Side-chain replacements in a minibinder against a sponge Smr domain protein

The starting design is a 74-residue minibinder that lays two helices against a helical surface of an Smr domain-containing protein from Amphimedon queenslandica.

Target sequence: MGATEENEEEDTDLDYSDLRAEAAVHAQLRAEAFQKAAKARGEKQGELAMHYAQVGHKHTEKMNDANRRAAMMTYRIKNKGRDKNSLDLHCLHVHEALQVLEERLMEPHKKGEQLFVITGRGVHSKGPPKVKPAVWNRLKKGETKWKFFDRGGMIEIIFLMDNK

Starting design: NEELSEEEEENNERTFETLYPIFKIRVEKLRKSGLSDKEVKKKALKIMFSLFRIIRKVGYPVPEYFIKEFLKVI

The predicted pose of the binder on its target:
């Protein structure tokens, strides 16, 4: 059970730092592109300004994707080897949280088994809370397979059927 | 050099300016970790190649001077 080497693609631990570095590169390229767009607009070169704005938006998307993947990777690491009765999703974006939740729901479990899904209360700085409502709505679709209860910063699931 | 546009060369320069300080910091942490010089060099090379994968994703191909400058840190 040795540590993995670079080319062996260790569990994703090494990839976290690389994803943050990738995001930093795209942040710099984004900033430069928007500066060039602004310069082109000031020189009344509308087609060139549009080109650089599009380049900036492309880098914004790649920056956001790399940071999102880094957050998800960190989160999966924190949950690796955890008590199987809990699943901590509160640091994830909605898409990431739903992917992880789906994977956990498809794992083998027995009737009567509990799962505590930590969603956070949904209060954050920029917009409506999204993880807890999204998880709730996903669970509603499987009410024949489980019961679920609001426990504030988490949702308790009780499985009603075995899943092999 | 005729293979790269001006935009691609500028992207490579920005990529270097971003990643080179990050690389220096990671190598410095290795040197302070209590590892032998041999182990530091081995791990630093792995970090370098990992960062070069990022360079290839953004600015293709990896310029020779990136390699020379990163090796000076090791």
């Amino acid at each position: 059970m040795g540590a993995t080497e670079e080319n062996e693609e260790e569990d994703t631990d090494l990839d976290y730092s690389d994803l943050r570095a990738e995001a930093a590169v795209h942040a710099q390229l984004r900033a430069e592109a928007f500066q060039k767009a602004a310069k082109a607009r000031g020189e009344k070169q509308g087609e060139l300004a549009m080109h650089y704005a599009q380049v900036g938006h492309k880098h914004t998307e790649k920056m956001n994707d790399a940071n999102r993947r880094a957050a998800m990777m960190t989160y999966r690491i924190k949950n690796k080897g955890r008590d199987k009765n809990s699943l901590d999703l509160h640091c994830l974006h909605v898409h990431e949280a739903l992917q992880v939740l789906e994977e956990r729901l498809m794992e083998p479990h027995k009737k009567g088994e509990q799962l505590f899904v930590i969603t956070g209360r949904g209060v954050h700085s920029k917009g409506p809370p999204k993880v807890k409502p999204a998880v709730w709505n996903r669970l509603k679709k499987g009410e024949t397979k489980w019961k679920f209860f609001d426990r504030g910063g988490m949702i308790e699931i009780i499985f009603l059927m075995d899943n092999k | 050099n005729e293979e790269l546009s001006e935009e691609e060369e500028e992207n490579n320069e920005r990529t270097f300016e971003t990643l080179y300080p990050i690389f220096k910091i990671r190598v410095e942490k290795l040197r302070k970790s209590g590892l032998s010089d041999k182990e530091v060099k081995k791990k630093a090379l792995k970090i370098m190649f990992s960062l070069f994968r990022i360079i290839r994703k953004v600015g293709y191909p990896v310029p020779e001077y990136f390699i020379k400058e990163f090796l000076k840190v090791i």

All structures here are predicted, and every effect is computed from the modelled interface rather than measured. The binder's first helix covers a nonpolar strip formed by target Ala21, Ala24, Val25 and Leu29. Around it, both helices form salt bridges, reaching target Asp18, Glu22, Glu32 and Lys36. Each trial is compared with the parent sequence, the best design so far, and its replacements are carried forward only if predicted affinity increases.

1. The binder receives Glu10Asp and Arg53Tyr. Its Glu10 forms a salt bridge with target Lys36 near the like-charged target Glu32, while its Arg53 grazes target Asp18. Predicted affinity decreases sharply, and the binder cannot be placed reliably. The shorter aspartate may reach the lysine poorly, although either replacement could be responsible.

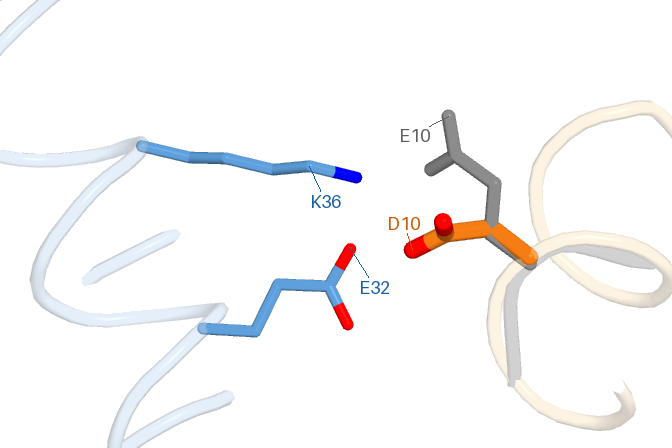
Glu10Asp is overlaid on the parent pose near target Glu32 and Lys36, with the old side chain gray, the new one orange and target residues blue. The close-ups each come from a single predicted structure, whose polar contacts are dashed; the discussion ignores those that don't recur across predictions.

2. Asn11Trp and Thr18Tyr put aromatic rings on the first helix, where Asn11 rests on target Leu29 and Thr18 on target Ala24 and Val25. The result is a large decrease in predicted affinity. No dependable pose emerges, perhaps because the rings are too bulky for such closely apposed helices.

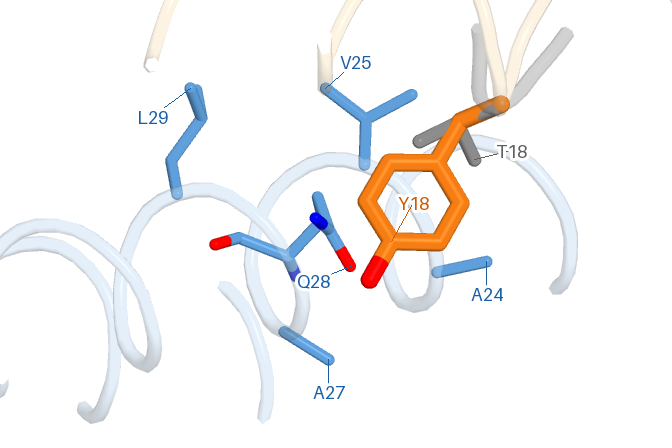
Thr18Tyr is overlaid on the parent pose beside target Ala24, Val25 and Gln28.

3. Thr18Leu alters the same contact with target Ala24 and Val25, and Ser50Lys replaces a serine hydrogen-bonded to target Asp18. Predicted affinity decreases. The binder's placement becomes uncertain, so contacts cannot explain why two chemically plausible replacements fare poorly together.

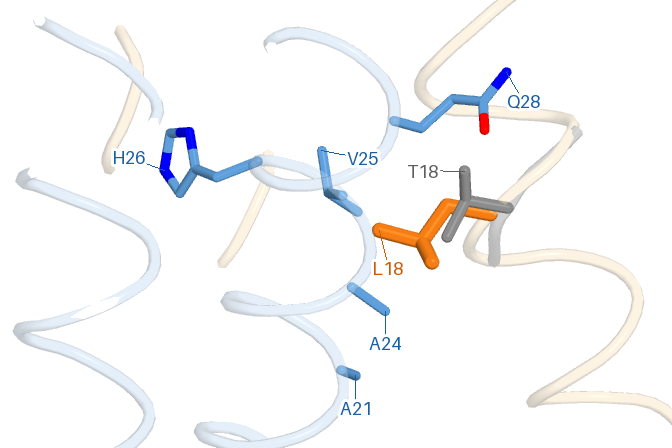
Thr18Leu is superimposed on the parent pose near target Ala24 and Val25.

4. Leu51Asn and Lys57His change the second helix. Binder Leu51 lightly touches target Asp18 and Ala21, and binder Lys57 pairs with target Glu22 close to target Arg69. Predicted affinity decreases greatly, with no well-defined complex. Histidine, being shorter and mostly uncharged, probably cannot keep the salt bridge, though the asparagine may also contribute.

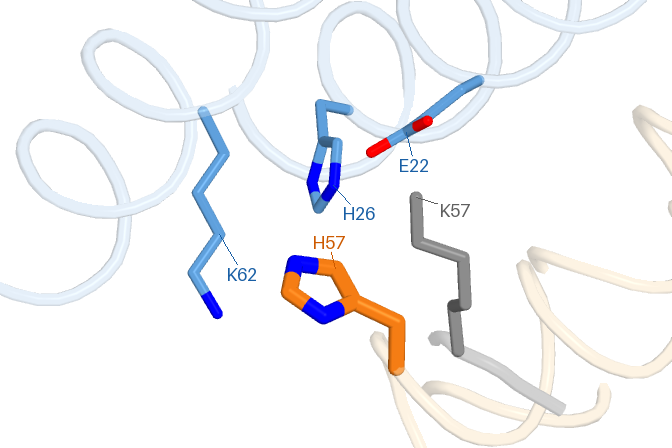
Lys57His is shown with target Glu22, His26 and Lys62.

5. Glu10Lys reverses the charge paired with target Lys36, and Arg53Gln neutralizes a residue at the edge of target Asp18. A steep decrease in predicted affinity follows, and the pose is unresolved. As in trial 1, loss of the bridge to target Lys36 is a possible cause, but binder position 53 changes both times.

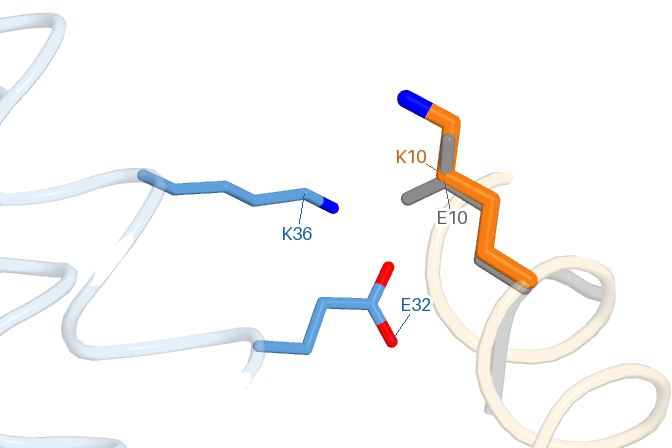
Glu10Lys is laid onto the parent pose beside target Glu32 and Lys36.

6. Arg53Lys and Ile54Leu both conserve chemical character. Binder Arg53 only brushes target Asp18, whereas binder Ile54 sits against target Asp18, Ala21, Glu22 and Val25. Predicted affinity decreases sharply. No reliable pose is available, but the central location of the isoleucine suggests that its β-branched shape matters.

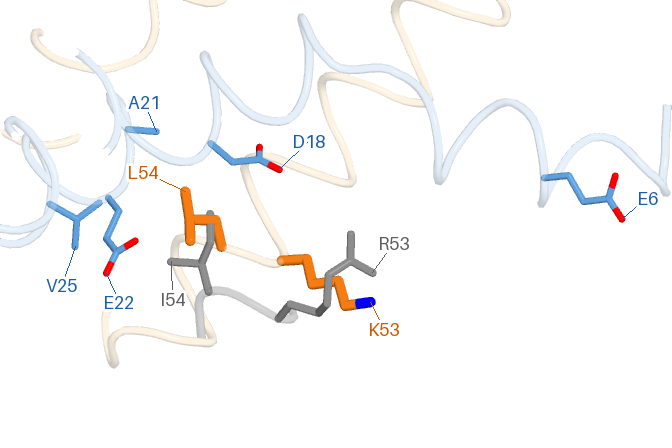
Ile54Leu and Arg53Lys appear with target Asp18, Ala21, Glu22 and Val25.

7. Ile54Asn makes that packing residue polar, and Arg26Asn removes an arginine that bridges to target Asp18 and hydrogen-bonds to the backbone of target Ser17. There is a large decrease in predicted affinity, and the binder finds no settled position. Asparagine presumably supplies neither the arginine's charge and reach nor the isoleucine's nonpolar surface.

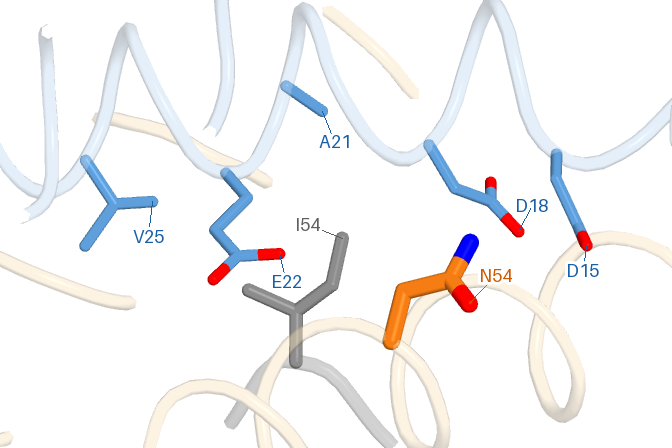
Ile54Asn is overlaid on the parent pose among target Asp18, Ala21, Glu22 and Val25.

8. Arg14Ile is combined with Arg53Lys. Binder Arg14 lies along target Gln28 and forms a salt bridge with target Glu32, while binder Arg53 skims target Asp18. Predicted affinity increases, and both replacements enter the parent sequence. Ile14 gives up the bridge but packs against target Gln28, Leu29 and Glu32, and binder Lys57 and Val58 settle against target Glu22 and His26, respectively. Since Lys53 makes no lasting contact, better nonpolar packing is the likelier cause. Tolerance of the lysine here also points to Ile54Leu as the liability in trial 6.

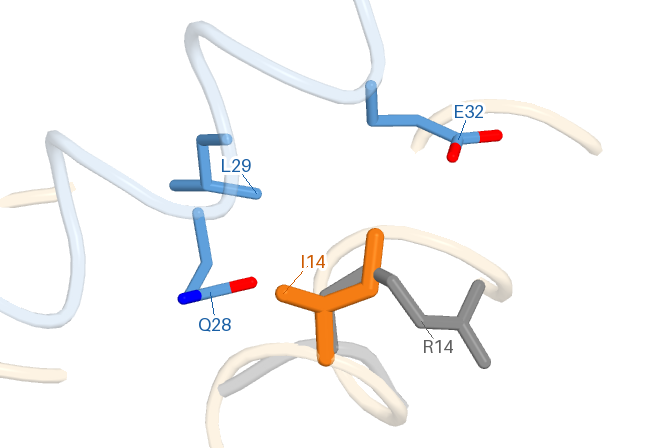
Arg14Ile is shown with target Gln28, Leu29 and Glu32.

9. Glu3Gln changes a loop residue with no stable target contact, and Arg26Met replaces the arginine that touches target Ser17 and pairs with target Asp18. Predicted affinity decreases markedly. The binder adopts another pose, in which Met26 hardly reaches the aspartate. Together with trial 7, this suggests that the arginine anchors the first helix.

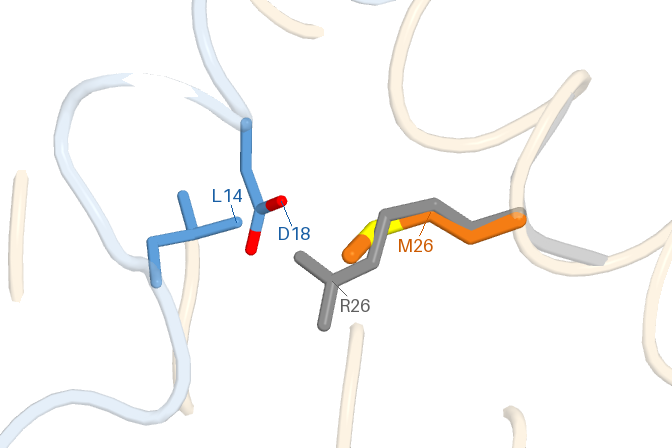
Arg26Met appears near target Leu14 and Asp18, with the parent binder laid onto the new pose.

10. Phe49Glu, Ser50Arg and Leu51Phe alter consecutive binder residues. Phe49 has no regular target partner, Ser50 hydrogen-bonds to target Asp18, and Leu51 grazes target Asp18 and Ala21. Predicted affinity decreases greatly. The binder docks differently, with none of the new residues steadily engaged. Losing Phe49 or enlarging Leu51 may disturb how the helix sits, so the arginine cannot be judged alone.

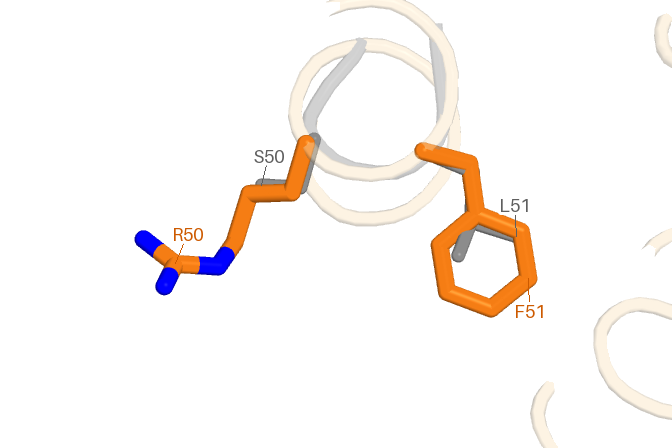
Ser50Arg and Leu51Phe are shown with the parent binder laid onto the new pose.

11. Ile14Lys places a charge against target Gln28, Leu29 and Glu32, while Glu28Ser and Met48Ala change binder residues outside the interface. This combination decreases predicted affinity. Lys14 keeps only the packing against target Glu32 and forms no salt bridge, consistent with a preference for a nonpolar side chain here, although the other replacements could act through the fold.

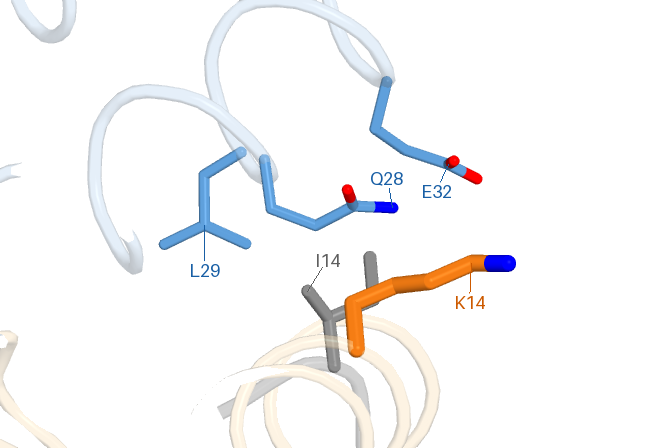
Ile14Lys is drawn beside target Gln28, Leu29 and Glu32.

12. The binder receives Glu7Asp, Ser50Tyr and Leu51His. Its Glu7 loosely approaches target Lys36, His51 and Tyr52, its Ser50 hydrogen-bonds to target Asp18, and its Leu51 brushes target Asp18 and Ala21. Predicted affinity increases, and all three are retained. Asp7 forms a salt bridge with target Lys36 and a hydrogen bond with target Tyr52, Tyr50 lies against target Leu14 and Asp18, and the new histidine remains marginal. A better-placed carboxylate and broader packing may both contribute.

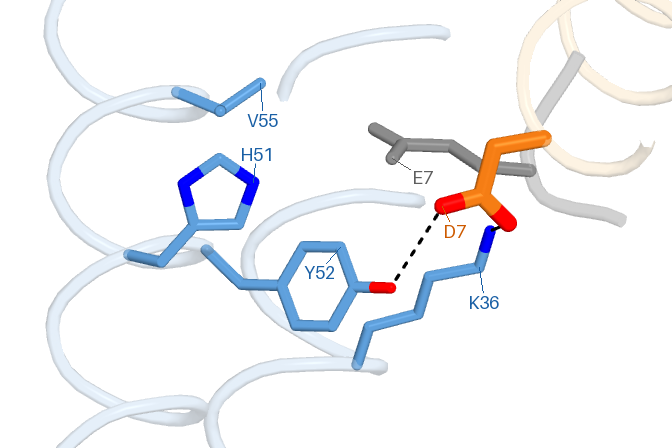
Glu7Asp is shown with target Lys36, His51 and Tyr52.

13. Asp37Lys reverses a binder charge away from the interface, and Tyr50Arg replaces the ring resting on target Leu14 and Asp18. An increase in predicted affinity brings both into the parent sequence. Arg50 preserves that packing and adds salt bridges to target Asp15 and Asp18, while binder Lys43 gains one to target Glu10. Arginine seems well suited to this acidic patch, implicating its companions in trial 10. The added positive charge at binder position 37 may also help.

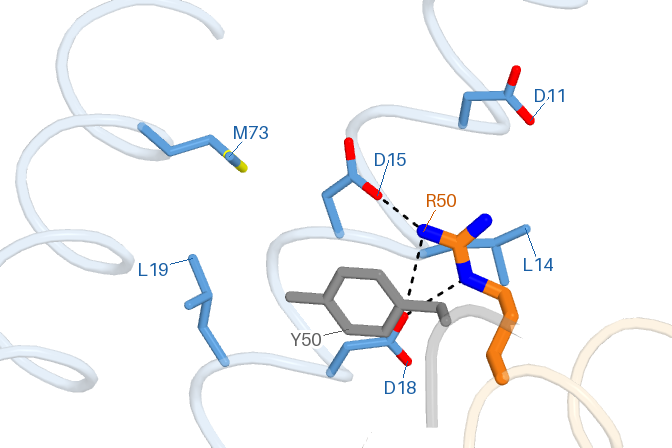
Tyr50Arg appears with target Asp11, Leu14, Asp15 and Asp18.

14. Lys43Gln, Lys46Arg and Arg50His alter the binder's basic cluster. Lys43 pairs with target Glu10, Lys46 with target Asp11, and Arg50 with target Asp15 and Asp18; the latter two binder residues also touch target Leu14. Predicted affinity decreases steeply. Gln43 and Arg46 disengage, and His50 keeps its packing but offers only a hydrogen bond to target Asp18. The lost salt bridges probably account for the decrease.

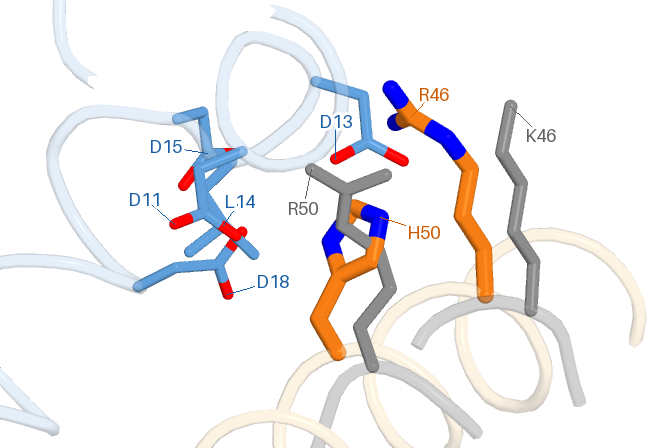
Arg50His and Lys46Arg are shown with target Asp11, Leu14, Asp15 and Asp18.

15. Arg26Met, Arg50Glu and Lys57Thr replace binder residues that together form salt bridges to target Asp15, Asp18 and Glu22. The decrease in predicted affinity is large, and no trustworthy pose remains. Removing these positive charges while pointing a carboxylate at aspartates likely turns attraction into repulsion.

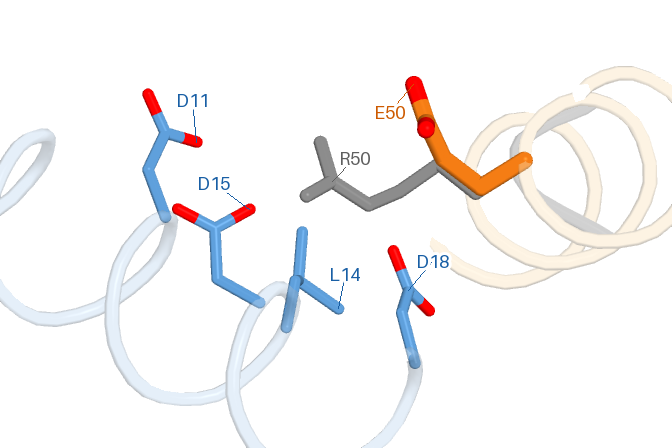
Arg50Glu is overlaid on the parent pose near target Asp11, Leu14, Asp15 and Asp18.

16. Lys43Trp, Lys46Trp and Arg50Lys revisit the binder partners of target Glu10, Asp11, Asp15 and Asp18. Predicted affinity decreases sharply. The pose shifts, neither tryptophan holds a contact, and Lys50 retains only the bridge to target Asp18. The patch appears to favor charge over aromatic bulk, and lysine may not span two aspartates as arginine's broad guanidinium group can.

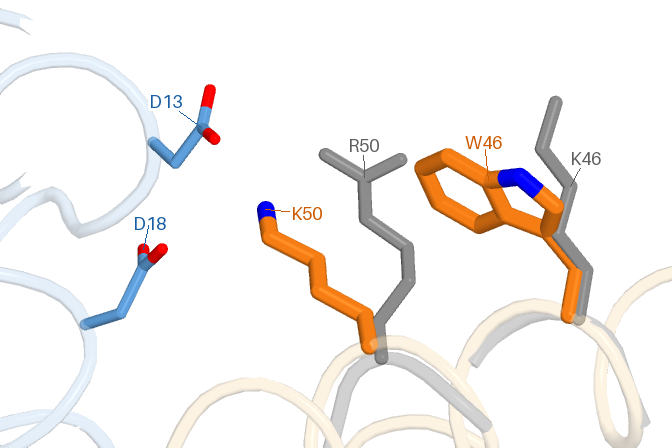
Arg50Lys and Lys46Trp appear with target Asp13 and Asp18, the parent binder being laid onto the new pose.

17. Asn11Leu changes the residue resting on target Leu29, and His51Phe replaces a binder histidine that now has no persistent target contact. Predicted affinity decreases greatly. Leu11 keeps the same partner and Phe51 reaches target Ala21, but the hydrogen bonds from binder Asp7 to target Tyr52 and from binder Arg26 to the target Leu14 backbone disappear. The added nonpolar surface may come at the expense of polar contacts elsewhere.

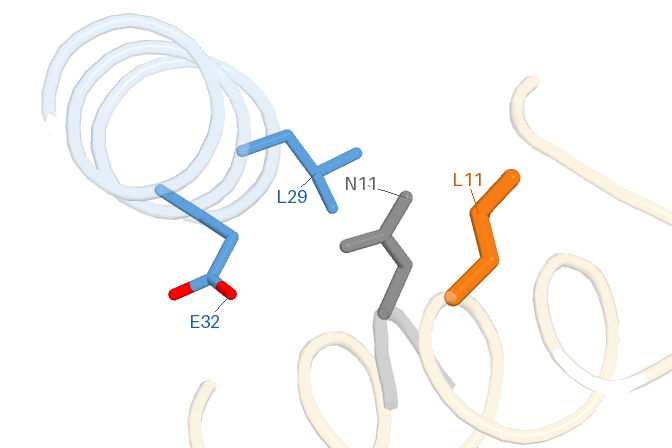
Asn11Leu is drawn with target Leu29 and Glu32.

18. His51Phe is paired with Glu17Gln, at two binder positions that do not steadily touch the target. Predicted affinity decreases. Gln17 stays unengaged, while Phe51 presses against target Asp18 and Ala21. Packing rearranges along the second helix, and binder Arg26 again loses its backbone hydrogen bond, suggesting that the ring unsettles neighboring contacts.

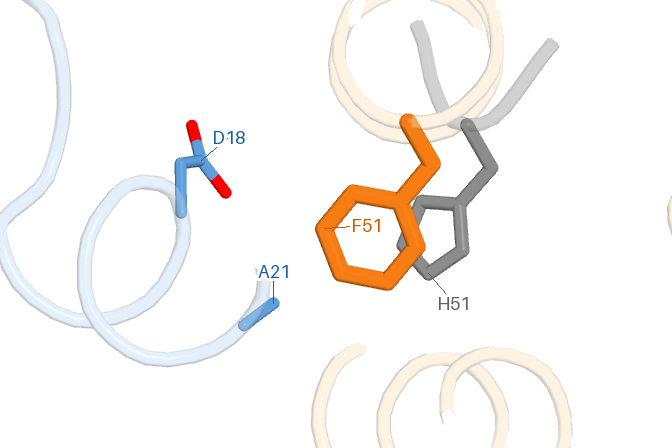
His51Phe is shown beside target Asp18 and Ala21.

19. Asp7Glu lengthens the side chain bonded to target Lys36 and Tyr52, and His51Phe again replaces the unengaged binder histidine. A large decrease in predicted affinity results. The pose shifts, Glu7 only skims those partners, and Phe51 meets target Ala21. Binder Arg26 loses its backbone hydrogen bond and binder Lys43 its salt bridge. Glutamate was similarly loose in the starting design, so its extra length probably adds to any cost of the phenylalanine.

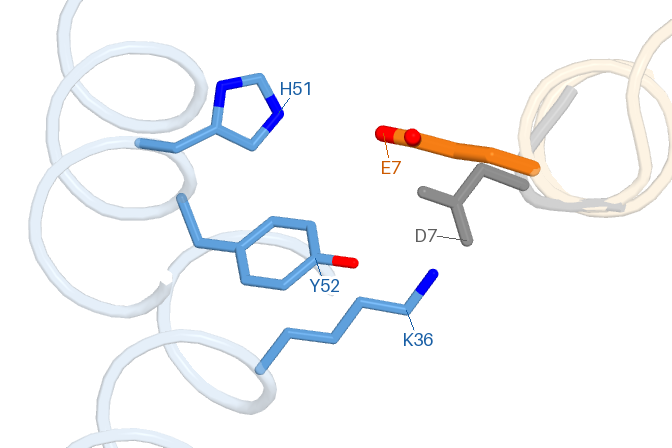
Asp7Glu appears with target Lys36, His51 and Tyr52.

The best design is that of trial 13, with a confidently modelled interface and a predicted affinity far above that of the start. It carries Glu7Asp, Arg14Ile, Asp37Lys, Ser50Arg, Leu51His and Arg53Lys.

Final design: NEELSEDEEENNEITFETLYPIFKIRVEKLRKSGLSKKEVKKKALKIMFRHFKIIRKVGYPVPEYFIKEFLKVI

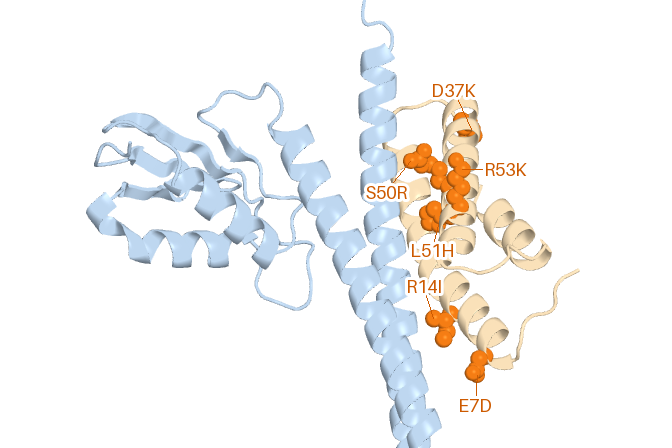
The whole final complex is shown with the target pale blue, the binder pale orange and the side chains that differ from the start as orange spheres.

The predictions favor a binder that matches three zones of this target, although every trial combines replacements and individual preferences are therefore inferred. The acidic zone calls for long, positive side chains: binder Lys43 against target Glu10, Lys46 against target Asp11, Arg50 against target Asp15 and Asp18, Arg26 against target Asp18, and Lys57 against target Glu22. The largely nonpolar strip from target Ala21 to Leu29 suits uncharged side chains of modest size, supplied by binder Asn11, Ile14, Thr15, Thr18, Leu19, Ile22 and Val58, with Ile54 alongside. At the far end, target Lys36 and Tyr52 favor a short aspartate at binder position 7, supported by binder Glu10.

The predictions disfavor removing or reversing the basic charges, placing large aromatic rings at binder positions 11 and 18 or 43 and 46, and putting a positive residue at position 14. Phenylalanine at binder position 51 accompanies lower predicted affinity in every combination tried, even where it adds contact. Conservative exchanges at binder positions 7, 46, 50 and 54 also warrant caution, since this surface appears to select for length and shape as well as charge.